# A nanobody against an Sm domain protein from Nosema bombycis

The starting nanobody lies along one edge of its target, an Sm domain-containing protein from Nosema bombycis. Every structure and binding outcome here is computed, and none has been measured.

Target sequence: MKNGLVNFLKKLINESVSLETKDNLTIKGIIIKVDKFSNLHLKDVKIGDSNLEKLNIKGSNIRYIQFRENKI

Starting nanobody: QVKLEESGGGLVQAGRSLRLSCAASEHILSLSAMGWFRQAPGKERESVAVIFIVEGILSYADSVKGRFTISRDNAKKTLYLQMNSLKPEDTAVYYCAAVSRDADDFDSWGQGTQVTVSS

Structure prediction before any mutation:
Amino acid sequence: MKNGLVNFLKKLINESVSLETKDNLTIKGIIIKVDKFSNLHLKDVKIGDSNLEKLNIKGSNIRYIQFRENKI
Amino acid sequence: QVKLEESGGGLVQAGRSLRLSCAASEHILSLSAMGWFRQAPGKERESVAVIFIVEGILSYADSVKGRFTISRDNAKKTLYLQMNSLKPEDTAVYYCAAVSRDADDFDSWGQGTQVTVSS
């Protein structure tokens, strides 16, 4: 499936990102997988003071993506 | 392919602001994404800010977080980059780019506009 968002997110696999959801949650983690529907699988996740080993996020719930890797 | 033309670059002192504009030859709603990239001398081109049109998702590089804002005016077919609190390390050629509806990556690029930030 041709999808500019999916392709962009796949370039961020193994990179640390900070996400803001449409529910105004800030989620930090490392992208380990992106599916063709723009869903993200994260590891080493931080939400506020909470830590999670893994978290799956639906792409439709994302408002902002912030990333450290400069190469795209 | 959409044609893109940047403007608004120049020489500016650190701490000040610039707004870049990118005029598109097609309605922005016909594109899947638009964004700003930059390339400093001796460095690879990097993503600065992207808007994914259908999804409404915004993406920013950490280095510009809280200082730069991407926005658009659909009626004017124009993409903007508001660049506040500029630093010398923001010095680069800034490019507007777009992803066509049938593309999976950025396939249209402007000519670039130089931004130079002096201390």

Numbering runs sequentially along each chain, not by an antibody scheme. The binder's Leu58, Tyr60 and Asp62 form backbone hydrogen bonds with the target strand from Arg63 to Phe67. In CDR2, Val50, Phe52, Glu55 and Ile57 cover a target helix around Leu5 and Phe8. From CDR3, Asp104 hydrogen-bonds through its backbone to the target's Asn7, and Asp105 forms a salt bridge with its Lys11.

Each step mutates the parent sequence, meaning the best binder so far, and is judged against it.

## CDR2 and the edge of CDR1

What happens when E55G and I57V shorten two CDR2 side chains? Both original residues rest on the target's Leu5, and Ile57 also reaches its Ile62 and Ile65. The variant is a poorer predicted binder and is dropped. It has no reliable pose. Less cover for Leu5 could be the reason, but the two mutations cannot be separated.

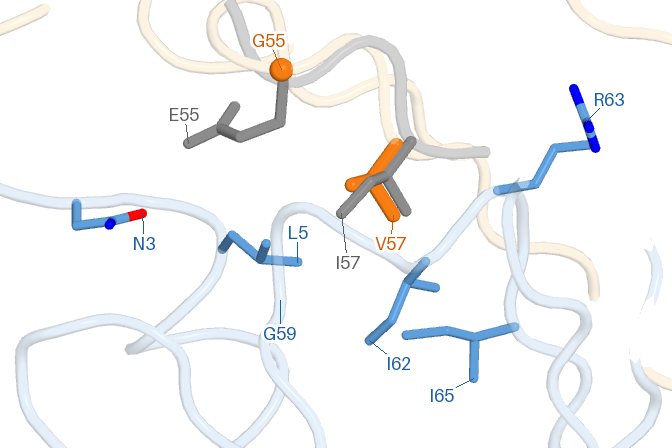
E55G and I57V near the target's Leu5, Ile62 and Ile65, with old side chains gray, new ones orange and target residues blue. Dashes in these pictures mark polar contacts in a single prediction; some don't hold up in repeat predictions, and the text doesn't count them.

What does S32A do in CDR1, where Ser32 only grazes the target's Gly4? It gives a poorer predicted binder, and the parent stays. No dependable pose emerges. So faint a contact explains little, though the hydroxyl may help shape the binder's own loop.

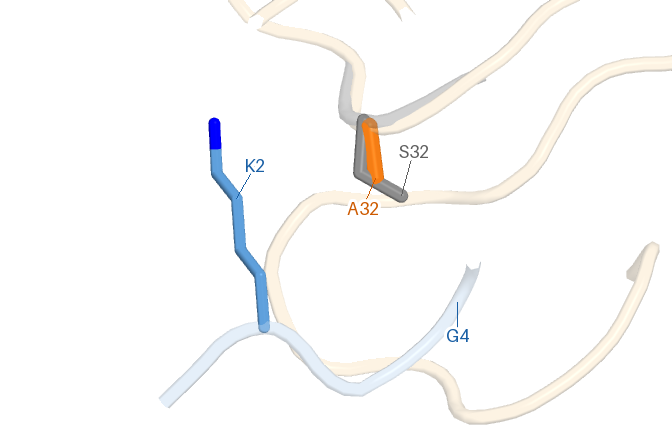
S32A beside the target's Lys2 and Gly4.

And S59G? The binder's Ser59 sits within the stretch that pairs with the target strand, against the target's Phe8 and Phe67. This is a far better predicted binder, and it becomes the parent sequence. Gly59 only brushes the target's Ile65 and Phe67, and the binder's Lys65 loses a hydrogen bond to the target's Gln66. The gain probably comes from making room: without a side chain here, the two backbones may settle together more easily.

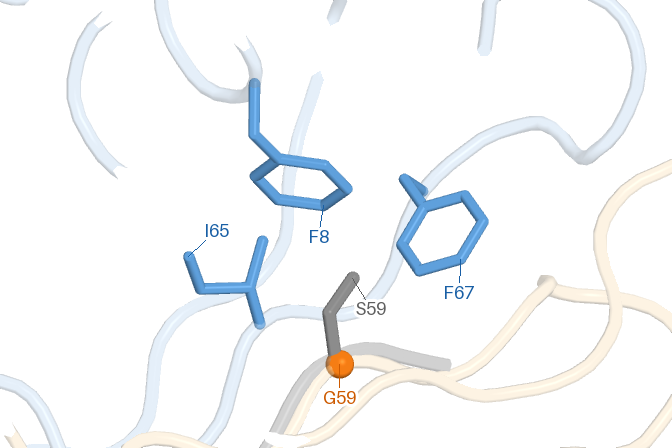
S59G with the target's Phe8, Ile65 and Phe67.

## Facing the target helix

How does the binder respond to F52L with L58D? Phe52 lies on the target's Gly4, Leu5 and Phe8, while Leu58 pairs with the backbone of its Arg63 and Ile65 and leans on Tyr64. The result is a much poorer predicted binder, which is discarded. It cannot be placed with confidence. Losing the ring could contribute, as could aspartate, which is charged and ill suited to strands.

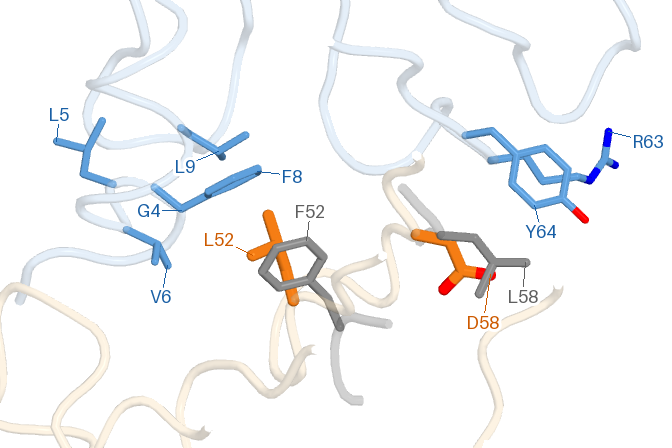
F52L and L58D with the target's Gly4, Leu5, Phe8, Arg63 and Tyr64.

What if the same two residues, one on the helix and one on the strand, change through F52M and L58I? This too is a far poorer predicted binder, so the parent holds. Ile58 keeps leucine's contacts, and the binder's Phe37 gains the target's Ile72. Met52 retains the target's Leu5 and Phe8 but loses Gly4, which hints at a looser fit on the helix.

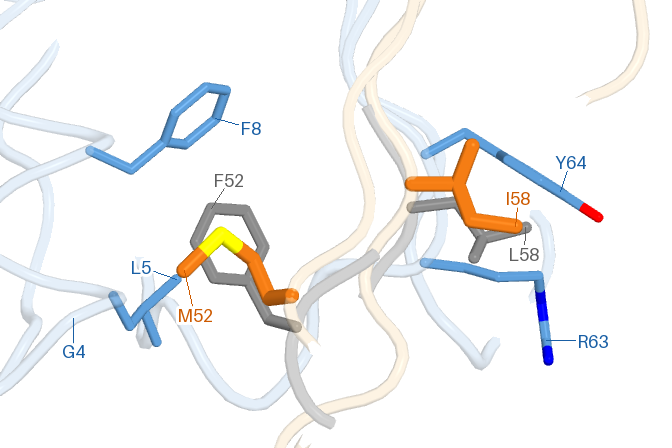
F52M and L58I with the target's Gly4, Leu5, Phe8, Arg63 and Tyr64.

Then what does F52M do alone, replacing just the ring that covers the target's Gly4, Leu5 and Phe8? It makes a poorer predicted binder, by a smaller margin than the pair, and is not kept. Methionine touches all three residues, so the contacts alone do not explain the loss. A flat, rigid ring probably fits this surface better than a flexible chain. L58I appears to have added to the cost in the previous step.

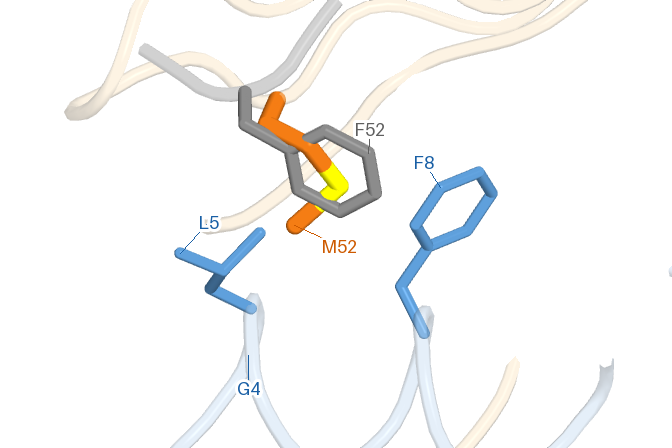
F52M against the target's Gly4, Leu5 and Phe8.

What about V99Q in CDR3, where Val99 has no consistent contact with the target? A poorer predicted binder results, and valine stays. Gln99 skims the target's Gly4, while the binder's Phe37, Glu44 and Arg45 gain contacts with the target's tail at Lys71 and Ile72. Added contacts need not mean a better design. Valine may instead matter for supporting CDR3.

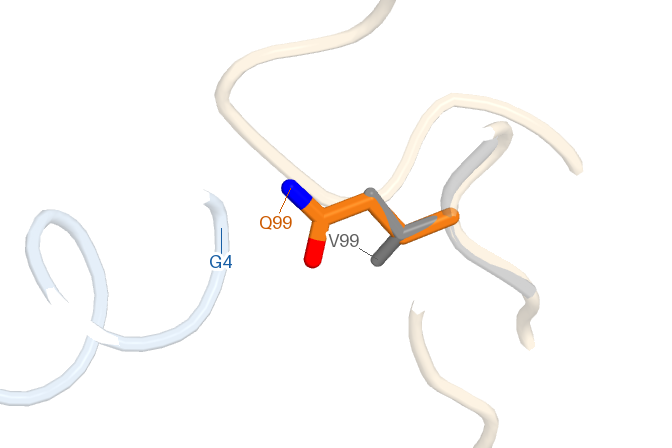
V99Q near the target's Gly4.

## The paired strand and nearby loops

What follows from S32F with G59E? The binder's Ser32 lightly touches the target's Gly4, and its Gly59 lightly touches Ile65 and Phe67. The variant is a far poorer predicted binder and is set aside. No trustworthy pose is found. Glutamate would put bulk and charge into a hydrophobic spot, although Phe32 may share the blame.

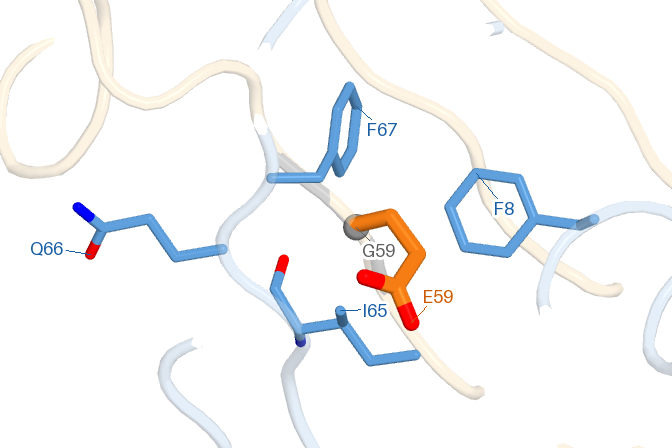
G59E, laid onto the parent's pose, with the target's Phe8, Ile65, Gln66 and Phe67.

How does G59P fare in that same spot beside the target's Ile65 and Phe67? Proline yields a much poorer predicted binder, and glycine remains. Again the pose is uncertain. Proline's ring takes up room and restricts the backbone, which likely upsets the strand pairing on either side.

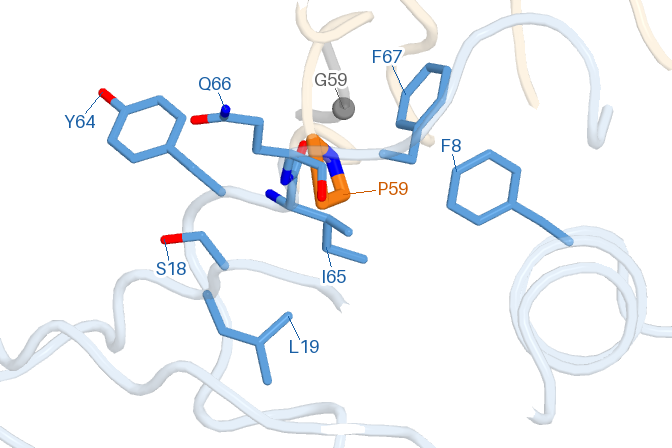
G59P, laid onto the parent's pose, with the target's Phe8, Tyr64, Ile65 and Phe67.

Where do I57Q and A103W lead? Ile57 nestles among the target's Leu5, Ile62 and Ile65, while Ala103 in CDR3 just reaches its Lys2. Together they make a far poorer predicted binder, and neither is kept. Gln57 hydrogen-bonds to the backbone of the target's Gly59 and keeps Ile62, but leaves Leu5 and Ile65. Trp103 still only grazes Lys2, and the binder's Glu55 also comes off Leu5. Uncovering this hydrophobic patch is a plausible cost, though tryptophan's share is unknown.

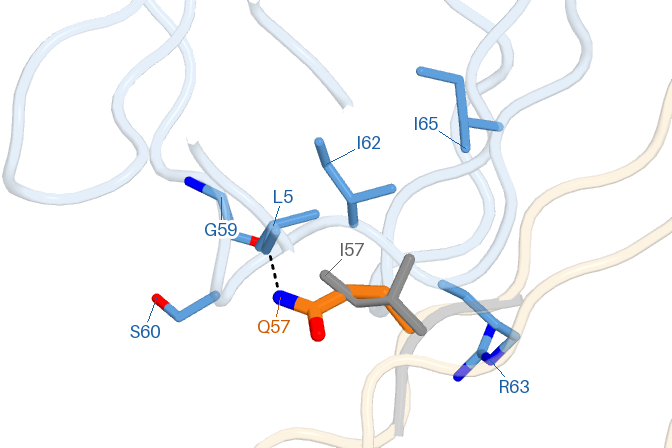
I57Q with the target's Leu5, Gly59, Ile62 and Ile65.

What comes of G56W with A103S? Both sit at the rim, Gly56 faintly touching the target's Arg63 and Ala103 its Lys2. The pair is a better predicted binder and becomes the parent sequence. Trp56 brushes the target's Lys22, Ile62 and Arg63, and Ser103 brushes its Lys2, Asn3 and Gly4. The binder's Glu55 gains a hydrogen bond, through its backbone, to the target's Lys22. The loops may sit a little more snugly, but neither mutation can be credited alone.

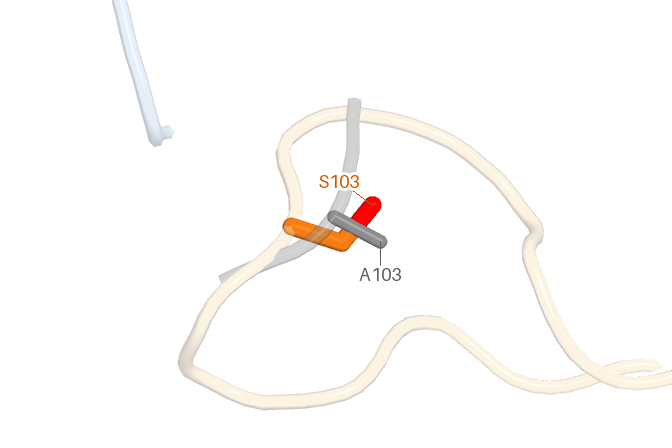
A103S, with no target residue close enough to be drawn.

What happens when G59S and S103A restore two starting residues? Gly59 has light contact with the target's Ile65 and Phe67, and Ser103 with its Lys2, Asn3 and Gly4. This is a much poorer predicted binder, so both reversions are dropped. Ala103 keeps the same faint contacts, whereas Ser59 presses on the target's Phe8, and the binder's Glu46 and Ala61 lose the target's Glu69. Given what S59G did alone, crowding at position 59 is the likelier cause.

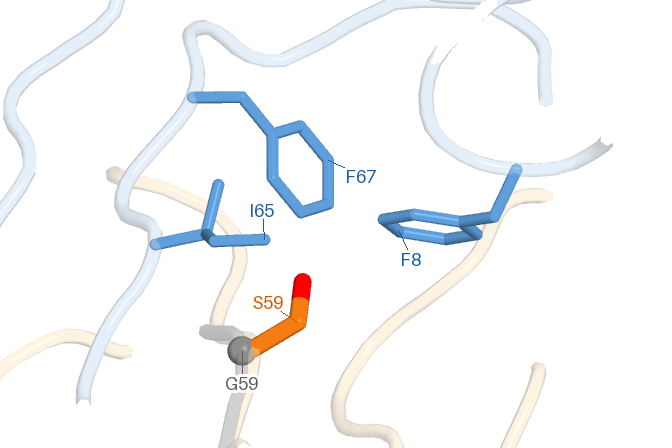
G59S with the target's Phe8, Ile65 and Phe67.

## CDR2 together with CDR3

How do I57V and D104V play out? Ile57 contacts the target's Leu5, Ile62 and Ile65. Asp104 lies against its Lys2, Asn3 and Asn7, with a backbone hydrogen bond to Asn7. The outcome is a far poorer predicted binder, and the parent is unchanged. Val57 keeps all three partners, Val104 loses only Asn3, and the binder's Asp105 gains a hydrogen bond to the target's Asn7. Such modest changes hardly account for the drop, though valine may fill the space at 57 less fully.

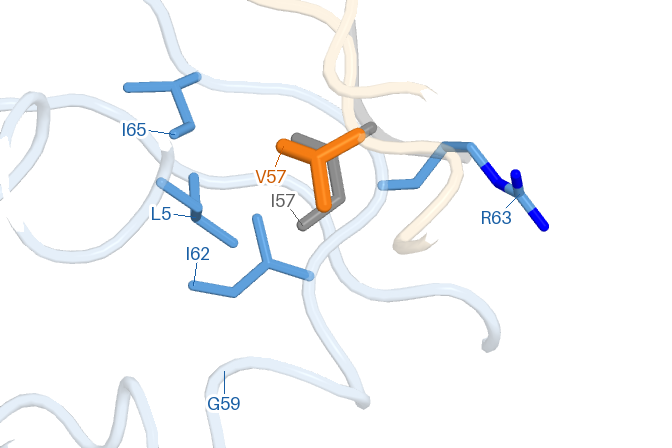
I57V with the target's Leu5, Ile62 and Ile65.

And L58I with D104L? Leu58 pairs with the target strand and touches its Tyr64, while Asp104 meets its Lys2, Asn3 and Asn7. This is neither a better nor a poorer predicted binder to any clear degree, so the parent stays. Both new residues keep the old contacts, and the binder's Glu44 and Ser47 add contacts with the target's tail. The hydrogen bonds at 58 and 104 use the backbone, which may explain the tolerance. Asp104's charge seems dispensable in this combination.

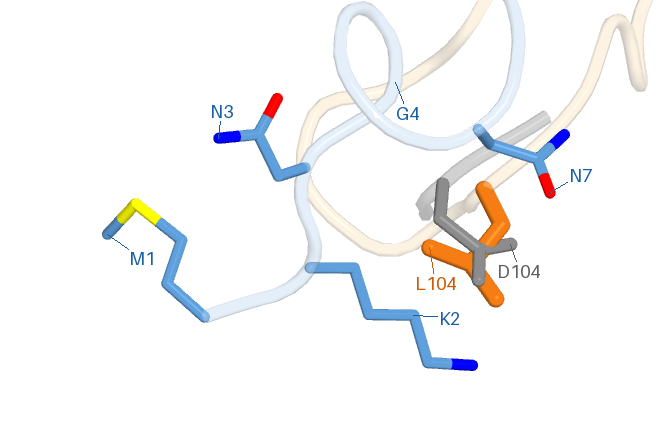
D104L with the target's Lys2, Asn3 and Asn7.

What is the effect of I57R with V99S? Ile57 sits on the target's Leu5, Ile62 and Ile65, and Val99 now just grazes its Gly4. They produce a far poorer predicted binder and are discarded. The model finds no convincing pose. Arginine would bring a charge into a hydrophobic patch, and serine may support CDR3 less well, so either could be responsible.

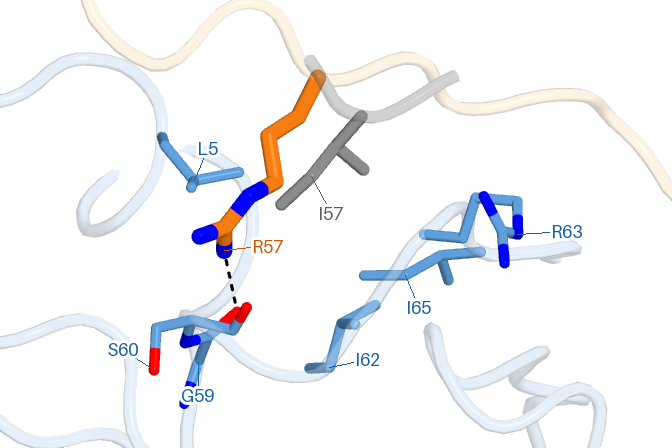
I57R with the target's Leu5, Ile62, Arg63 and Ile65.

What do W56R and L58Y bring? Trp56 skims the target's Lys22, Ile62 and Arg63, and Leu58 rests on its Tyr64 while bonding to the strand's backbone. The variant is a better predicted binder and takes over as the parent sequence. Arg56 keeps the same light touches. Tyr58 preserves leucine's contacts and adds packing against the target's Arg63. Tyrosine suits strands, and its ring can lie along an arginine side chain, so it may supply the gain, though it is never tested alone.

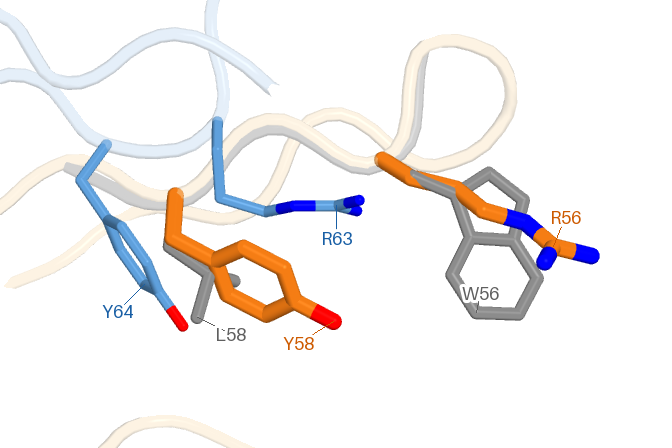
W56R and L58Y with the target's Arg63 and Tyr64.

How does F52T combine with V99Y? Phe52 covers the target's Gly4, Leu5 and Phe8, and Val99 is only just in reach of Gly4. The combination is a much poorer predicted binder and is not carried forward. Thr52 loses Gly4, while Tyr99 meets the target's Asn7. The binder gains contacts with the target's tail, but loses those from Glu55 to Lys22, Tyr58 to Arg63 and Asp104 to Lys2. Redistributing bulk over the helix may shift the whole binder.

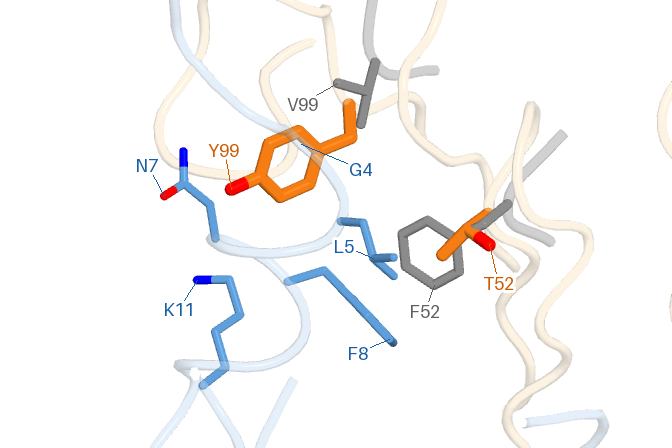
F52T and V99Y with the target's Gly4, Leu5, Asn7 and Phe8.

What about G59W with V99L? Gly59 lies lightly against the target's Ile65 and Phe67, and Val99 against its Gly4. A far poorer predicted binder results, and the parent stands. Trp59 spreads over the target's Gln66, Phe67, Glu69 and Ile72, and Leu99 settles on Gly4. Meanwhile the binder's Ala61, Asp62 and Asp104 lose packing with the target's Phe67, Gln66 and Lys2, respectively. Tryptophan probably wedges the strands apart, although leucine may contribute.

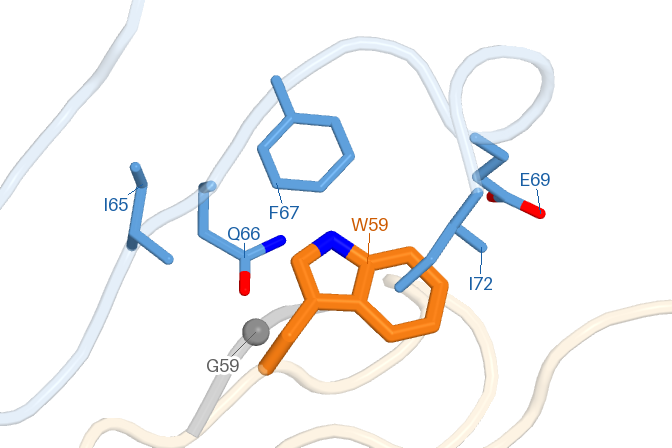
G59W with the target's Ile65, Gln66, Phe67, Glu69 and Ile72.

## What this target wants from a binder

The best design carries G56R, L58Y, S59G and A103S. It is a far better predicted binder than the start, with a confidently modelled interface.

Final nanobody: QVKLEESGGGLVQAGRSLRLSCAASEHILSLSAMGWFRQAPGKERESVAVIFIVERIYGYADSVKGRFTISRDNAKKTLYLQMNSLKPEDTAVYYCAAVSRDSDDFDSWGQGTQVTVSS

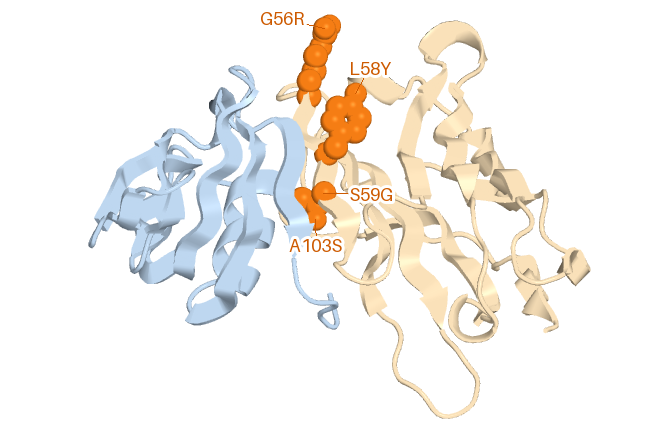
The whole final complex, with the target pale blue, the binder pale orange and side chains that differ from the start as orange spheres.

The predictions favor a binder whose backbone, at positions 58, 60 and 62, pairs with the target strand from Arg63 to Phe67. Glycine at binder position 59 is the clearest single preference, apparently because it leaves room beside the target's Phe8 and Phe67. Tyrosine at 58, introduced with arginine at 56, suits the target's Arg63 and Tyr64.

Over the target's Leu5, Phe8 and Ile62, the models favor an aromatic Phe52 and a hydrophobic Ile57, though 57 is only ever changed alongside another position. Ser32 and Val99 are best kept despite their slight contact. The rim positions 56, 103 and 104 accept some variety, while Asp105's salt bridge to the target's Lys11 is retained but untested.

The predictions argue against adding a side chain at 59, removing the ring at 52, or putting a shorter, polar or charged residue at 57. They also give no reason to trade contacts at the helix and strand for extra ones on the target's tail.